Client: My target is an endonuclease with this sequence: MTEDNKTTTWWVYFLRCNDNSLYAGVTTDIQRRIAEHNNSKLGAKYTRARRPVSLAYLEAADNKSSACKKEYQIRHLTKAKKEQLVSIFNHK

My starting binder is this nanobody: EVQLVESGGGVVQPGGSLRLSCAASGFDVRANDMYWYRQAAGIERELIASIGPSGSTRYVDSVKGRFTISRDNSENTMYLQMNSLRAEDTGLYYCAAYVLNRATGYIPRYWGQGTLVTVSS

Modelled complex:
């Protein structure tokens, strides 16, 4: 079966870091990127210093430009609003 | 098990309105990116509207101002309110969602089976 990813999906995300802070990022492959953040030199300097990190929020975007705009928006939310997004993401 | 079931399609005159429903099970509609697509005969499915967990919405130009996507968390259901319908809106309407598989880390896209909308003069 050929891939359903002919148009690449961009993901905007938060990671919860070990110091309870949130890190915002964008990627086309969330599984690979989280592994990089936790296990390799390809992780961000911020998250490498604060391992382990876990996925705390996820939202799709149509393309890189839209993903970057969404990431900027969520990064600049108040702490309370960021935690609201994280709370919604934690489906139980 | 993730499932999506569309309903609310039918036959309507040009200028009329319909509300489509997408009932979801196996995930929370509030927490996931959800989409409406439509497919006219002989054409690939096209994205027409989306709503994200942050509440942000997007519409393609051909439906902007006429269609409204929304969701009802108490019914775990997404809606598409379609106003000022035109003949070119005729087609099979699908809902879709990306749902994180927490065991694998993959984010597959799930589809409903579709509901037919016919706008006839």
């Amino acid at each position: 079966m050929t891939e359903d990813n002919k148009t690449t999906t961009w993901w905007v995300y938060f990671l919860r870091c070990n110091d309870n802070s949130l890190y915002a990022g964008v990627t086309t492959d969330i599984q690979r990127r989280i592994a990089e953040h936790n296990n390799s030199k390809l992780g961000a300097k911020y998250t490498r210093a604060r391992r382990p990190v876990s996925l705390a929020y996820l939202e799709a975007a149509d393309n890189k430009s839209s993903a970057c705009k969404k990431e900027y928006q969520i990064r600049h939310l108040t702490k309370a609003k960021k935690e609201q997004l994280v709370s919604i993401f934690n489906h139980k | 098990e993730v499932q999506l079931v569309e309903s609310g399609g039918g036959v309507v005159q040009p200028g009329g309105s319909l509300r489509l429903s997408c009932a979801a099970s196996g995930f929370d509609v509030r927490a996931n990116d959800m989409y409406w697509y439509r497919q006219a005969a002989g054409i690939e499915r096209e994205l027409i509207a989306s709503i994200g967990p942050s509440g942000s919405t997007r519409y393609v130009d051909s439906v902007k101002g006429r269609f409204t996507i929304s969701r009802d968390n108490s019914e775990n259901t997404m809606y598409l309110q379609m106003n000022s319908l035109r003949a070119e809106d005729t087609g099979l309407y699908y809902c879709a969602a990306y749902v994180l598989n927490r065991a694998t880390g993959y984010i597959p896209r799930y589809w409903g089976q579709g509901t037919l909308v016919t706008v006839s003069s």

Where do they meet?

Consultant: The binder's CDR1 loop lies by target Ile88 and Ala60, CDR2 meets target Tyr57, Glu59 and Asp62, and CDR3 covers target Trp11, Ile30, Gln31, Leu58 and Phe89. Numbering runs sequentially along each chain, without an antibody scheme. All structures and binding changes here are computed, not measured.

Client: Is p.Arg58Phe predicted to be good or bad for binding?

Consultant: Bad. Arg58 in CDR2 forms a salt bridge with target Asp62, which phenylalanine cannot do. That loss is the likely cause, though the variant's placement on the target is uncertain.

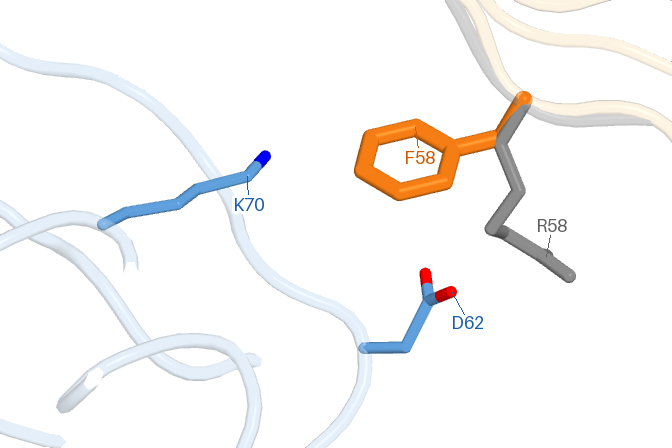
The p.Arg58Phe variant overlaid on the earlier pose, with the old side chain gray, the new one orange, and target Asp62 and Lys70 blue. These views use one predicted model apiece and draw its polar contacts as dashes; some don't hold up in repeat predictions, and the text doesn't count them.

Client: Is the p.Pro53Trp variant a stronger binder?

Consultant: No, it's predicted to be far weaker. Pro53 in CDR2 nestles against target Tyr57 and Glu59. No reliable arrangement emerges with tryptophan, whose bulk may not fit where the compact proline sits.

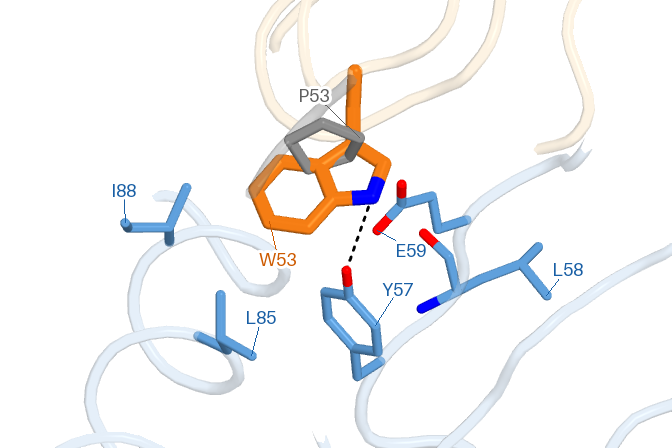
The p.Pro53Trp swap among target Tyr57, Glu59 and Ile88.

Client: What's the expected effect of p.Thr104Pro on binding?

Consultant: Negative, strongly so. The backbone of Thr104 in CDR3 hydrogen-bonds to target Gln31. Proline restricts the backbone and lacks an amide hydrogen, so it may disrupt that bond, but its own contacts are unresolved.

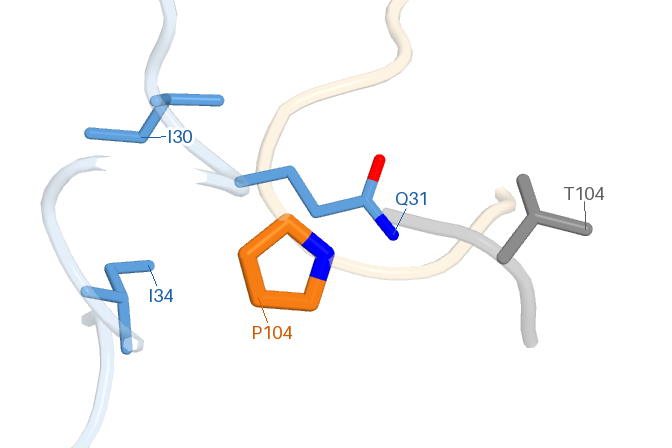
The p.Thr104Pro variant overlaid on the earlier pose, near target Ile30, Gln31 and Ile34.

Client: True or false: p.Asp28Ser weakens binding.

Consultant: False; predicted binding barely shifts. Asp28 in CDR1 only grazes target His91, and serine only grazes target Lys92, so little seems at stake in this setting. The start remains the best design so far.

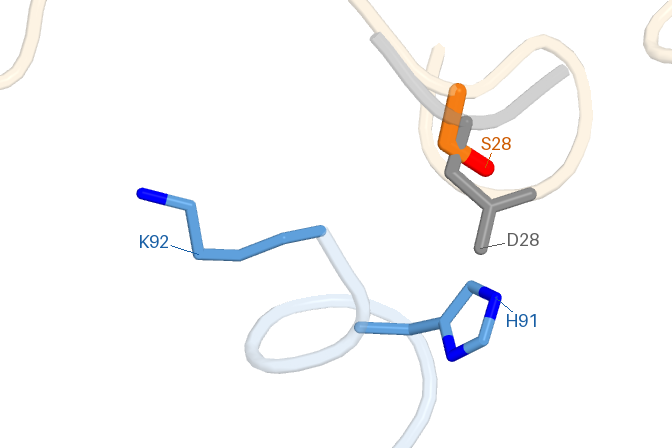
The p.Asp28Ser swap beside target His91 and Lys92.

Client: Good or bad for binding: p.Asp33Arg?

Consultant: Very bad, by prediction. Asp33 in CDR1 sits near target Glu59, another negative charge, so arginine might look attractive. But aspartate also rests against target Glu59 and Ala60 and hydrogen-bonds to the latter's backbone. The variant has no dependable placement, suggesting that this close fit outweighs charge.

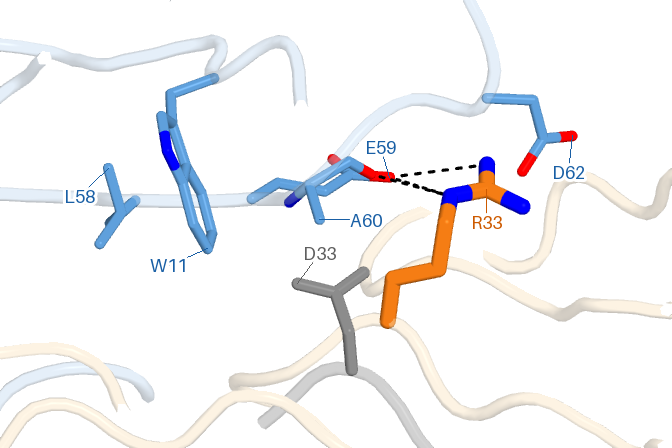
The p.Asp33Arg swap near target Trp11, Glu59 and Ala60.

Client: Does p.Arg30Ile make a stronger binder?

Consultant: Yes, stronger as modelled. Both residues at this CDR1 position lean on target Ile88, and a branched hydrocarbon plausibly suits that nonpolar neighbour better than flexible, charged arginine. This becomes the best design so far.

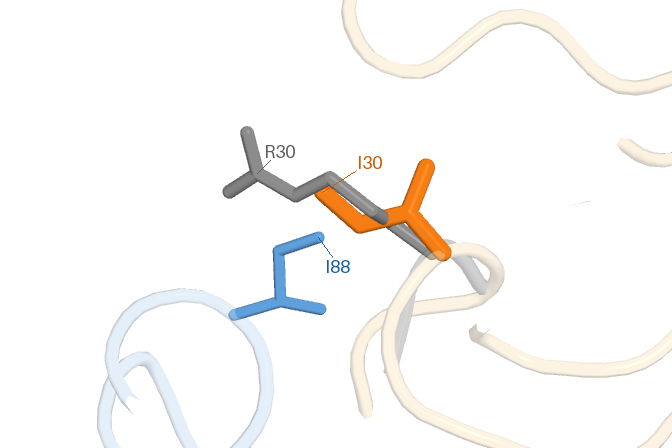
The p.Arg30Ile swap beside target Ile88.

Client: What's the effect of adding p.Tyr98Phe?

Consultant: Positive, in the prediction. Tyr98 in CDR3 touches target Thr9 and Trp11 and hydrogen-bonds to Thr9. Phenylalanine gives up the bond, keeps both neighbours and adds target Ala60, so the ring may settle better without its hydroxyl. Binder Asp28 also gains a backbone-to-backbone hydrogen bond with target Lys92. The swap is kept alongside p.Arg30Ile.

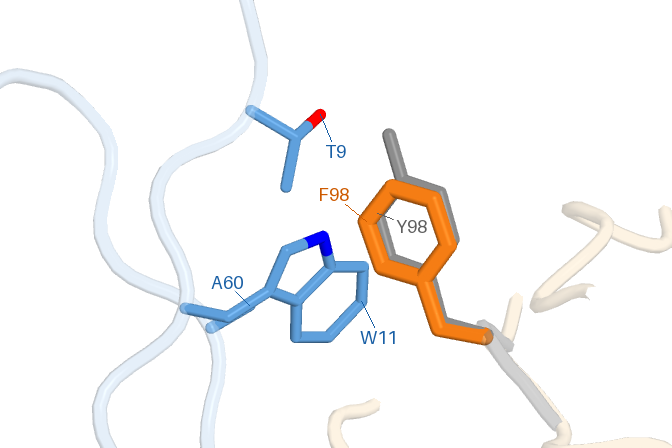
The p.Tyr98Phe swap among target Thr9, Trp11 and Ala60.

Client: True or false: p.Asp28Tyr makes that design a weaker binder.

Consultant: True, it's predicted to be much weaker. Binder Asp28 now lies against target His91 and Lys92, hydrogen-bonding to both. A large ring may disturb that arrangement, although the variant's structure is too uncertain to tell.

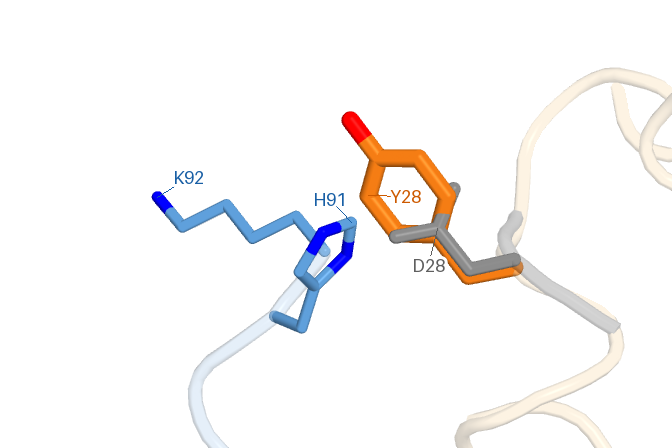
The p.Asp28Tyr variant overlaid on the earlier pose, by target His91 and Lys92.

Client: Is p.Asp33Gln good or bad for modelled binding?

Consultant: Bad. Glutamine removes the like-charge pairing and still touches target Ala60, but loses the bond to its backbone and the contact with target Glu59. Binder Asp28 also loses its bond to target His91. As with arginine, a longer side chain seems a poor substitute here.

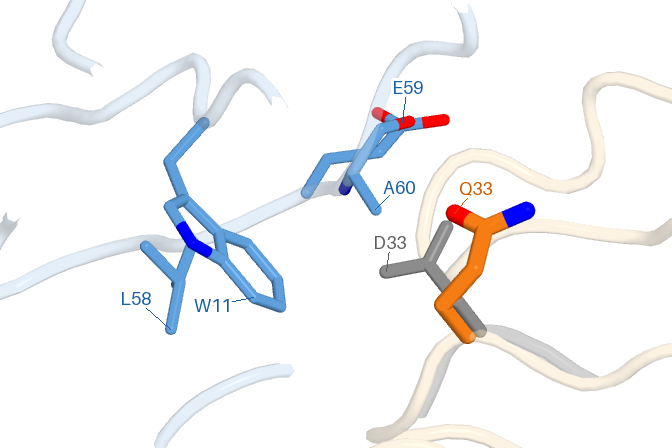
The p.Asp33Gln swap near target Trp11, Glu59 and Ala60.

Client: Is the p.Pro53Glu variant expected to bind more strongly?

Consultant: No, far more weakly. It cannot be placed with confidence. Proline's fit against target Tyr57 and Glu59 is probably lost, and putting an acid beside Glu59 may add repulsion.

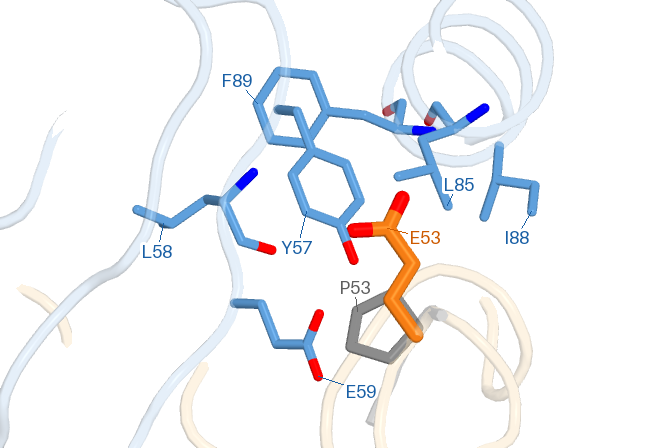
The p.Pro53Glu variant overlaid on the earlier pose, near target Tyr57, Leu58 and Glu59.

Client: What does p.Thr104Tyr do to predicted binding?

Consultant: Negative. The backbone bond to target Gln31 survives, but the ring gains no partner. Elsewhere, binder Tyr106 loses contact with Gln31, and binder Asp28 loses its backbone-to-backbone bond with target Lys92, so the cost may be indirect.

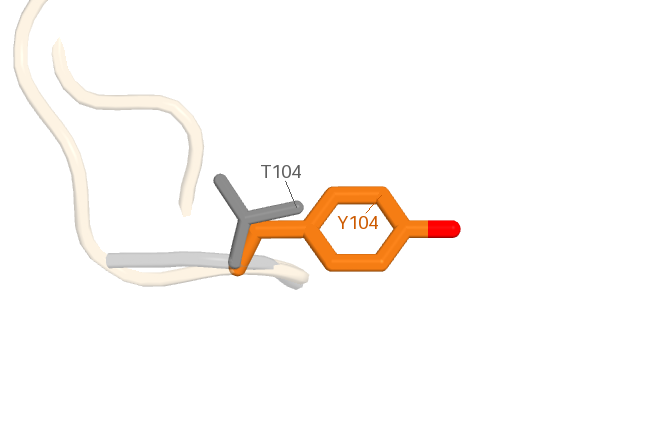
The p.Thr104Tyr swap, with no target residue close enough to draw.

Client: True or false: p.Ala31Tyr weakens binding.

Consultant: True, and the computed drop is large. Ala31 in CDR1 touches target Ile88, and tyrosine reaches target His91 as well. However, binder Asp28 loses hydrogen bonds to target His91 and Lys92, and binder Ser54 loses its backbone bond to target Tyr57. The ring may wedge the surfaces apart.

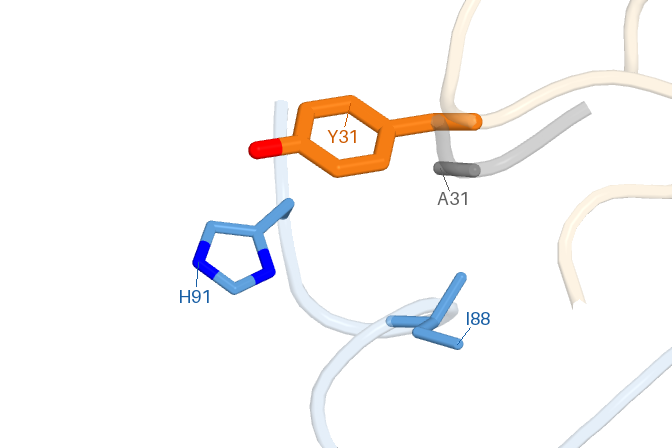
The p.Ala31Tyr swap beside target Ile88 and His91.

Client: Good or bad for binding: p.Asp28Gln?

Consultant: Bad, by a wide predicted margin. No trustworthy arrangement replaces aspartate's bonds to target His91 and Lys92. Since glutamine and tyrosine both fare poorly, shortness may matter here, though serine's neutral result comes from the starting design.

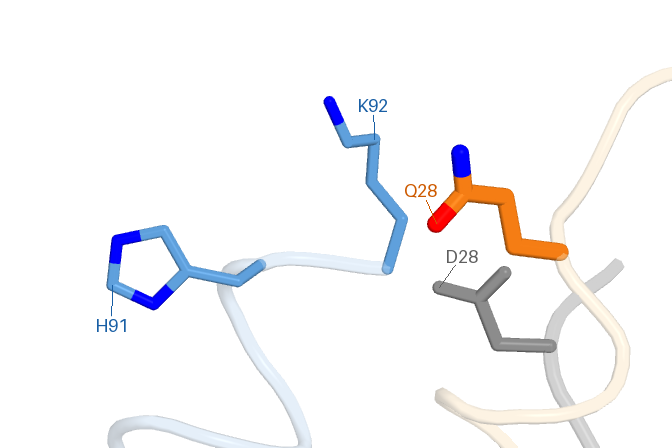
The p.Asp28Gln swap beside target His91 and Lys92.

Client: Is the p.Ser54His variant a stronger binder?

Consultant: No, it's modelled as far weaker. Ser54 in CDR2 hydrogen-bonds to target Glu59 and, through its backbone, to target Tyr57. Histidine may be too large to preserve that geometry, but where the variant sits is unclear.

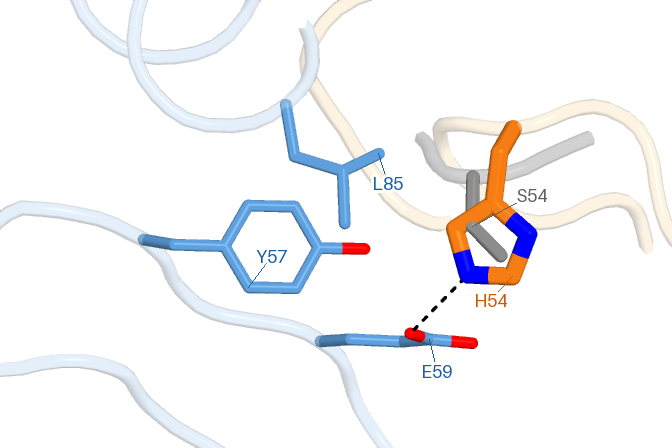
The p.Ser54His swap near target Tyr57, Glu59 and Leu85.

Client: What's the predicted effect of p.Gly105Leu?

Consultant: Positive. Gly105 in CDR3 only brushes target Ile30 and Gln31, whereas leucine settles against Gln31 and Ile34 on that helix. Binder Leu100 also gains contact with target Leu58. The added nonpolar contact apparently outweighs two losses: binder Asp28's bond to target His91 and binder Tyr106's contact with target Gln31. The swap joins the best design so far.

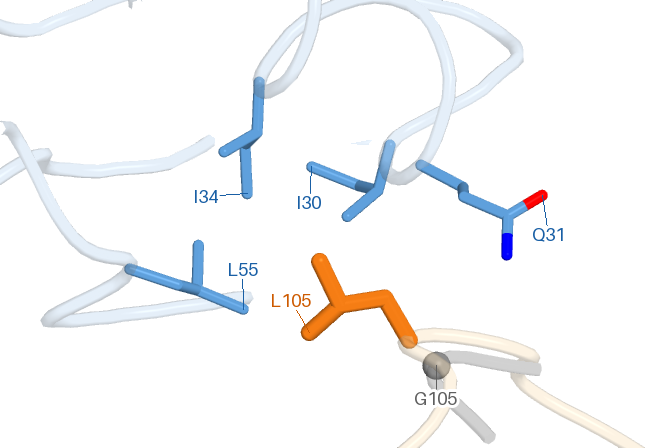
The p.Gly105Leu swap among target Ile30, Gln31, Ile34 and Leu55.

Client: True or false: p.Tyr110Pro makes a weaker binder.

Consultant: True, it's expected to be far weaker. Tyr110 in CDR3 has no consistent target partner, and the variant's placement is unsettled, so contacts don't explain this. Proline might distort the loop itself.

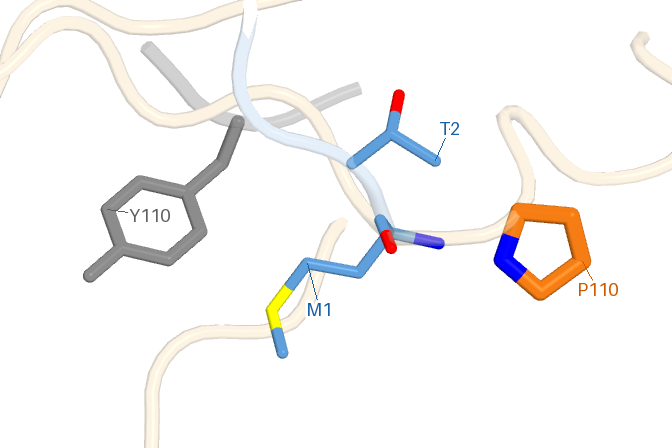
The p.Tyr110Pro variant overlaid on the earlier pose, near target Met1 and Thr2.

Client: Is p.Pro53Leu good or bad for computed binding?

Consultant: Very bad. Leucine keeps contact with target Tyr57 and trades Glu59 for Ile88 and Phe89. Meanwhile, binder Ser54 loses its backbone bond to Tyr57, and binder Asn32 its bond to the backbone of target Lys92. With aromatic, acidic and aliphatic replacements all faring badly, proline's compact, rigid shape is probably what counts.

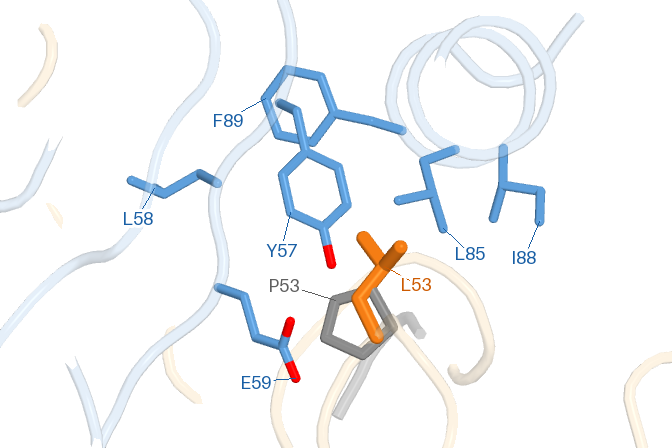
The p.Pro53Leu swap among target Tyr57, Glu59, Ile88 and Phe89.

Client: Does p.Asn32Trp make a stronger binder?

Consultant: No, it's predicted to bind about as well. Tryptophan keeps this CDR1 position's bond to the backbone of target Lys92 and adds contact with target Phe89. Binder Asp28 regains its bond to target His91, and binder Glu44 gains a salt bridge with target Lys6. The contacts don't explain why these additions bring no clear benefit, and the swap isn't kept.

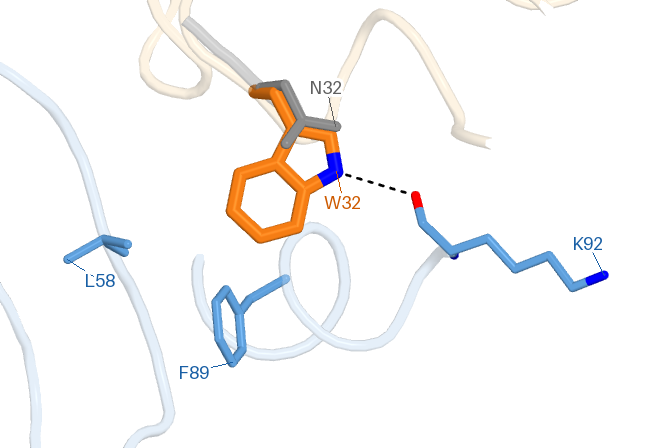
The p.Asn32Trp swap near target Leu58, Phe89 and Lys92.

Client: Which design is best overall?

Consultant: The one combining p.Arg30Ile, p.Tyr98Phe and p.Gly105Leu. It is predicted to bind far better than the start, with a confidently modelled interface. Its sequence is: EVQLVESGGGVVQPGGSLRLSCAASGFDVIANDMYWYRQAAGIERELIASIGPSGSTRYVDSVKGRFTISRDNSENTMYLQMNSLRAEDTGLYYCAAFVLNRATLYIPRYWGQGTLVTVSS

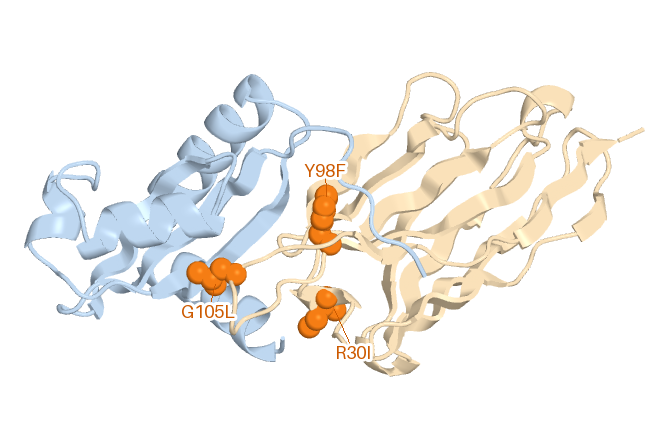
The whole final complex, with the target pale blue, the binder pale orange and side chains that differ from the start as orange spheres.

Client: What does this target want from a binder?

Consultant: The predictions favor nonpolar side chains at three binder positions: Ile30, which in the final design meets target His91; Phe98, against target Thr9 and Trp11; and Leu105, against target Gln31 and Ile34. Binder Leu100 and Ile107 cover the nonpolar patch around target Leu58.

They also favor keeping the binder's close-fitting polar contacts: Arg58 with target Asp62, Asp33 with the backbone of target Ala60, Ser54 with target Tyr57 and Glu59, and the Thr104 backbone with target Gln31. Binder position 53 does best as proline, and positions 28 and 31 with short side chains.

They argue against extra bulk at binder positions 28, 31, 33, 53, 54 and 104, and against proline at 104 or 110. Added size pays off in the models at position 105, where leucine reaches a stretch of target helix that glycine leaves largely uncovered.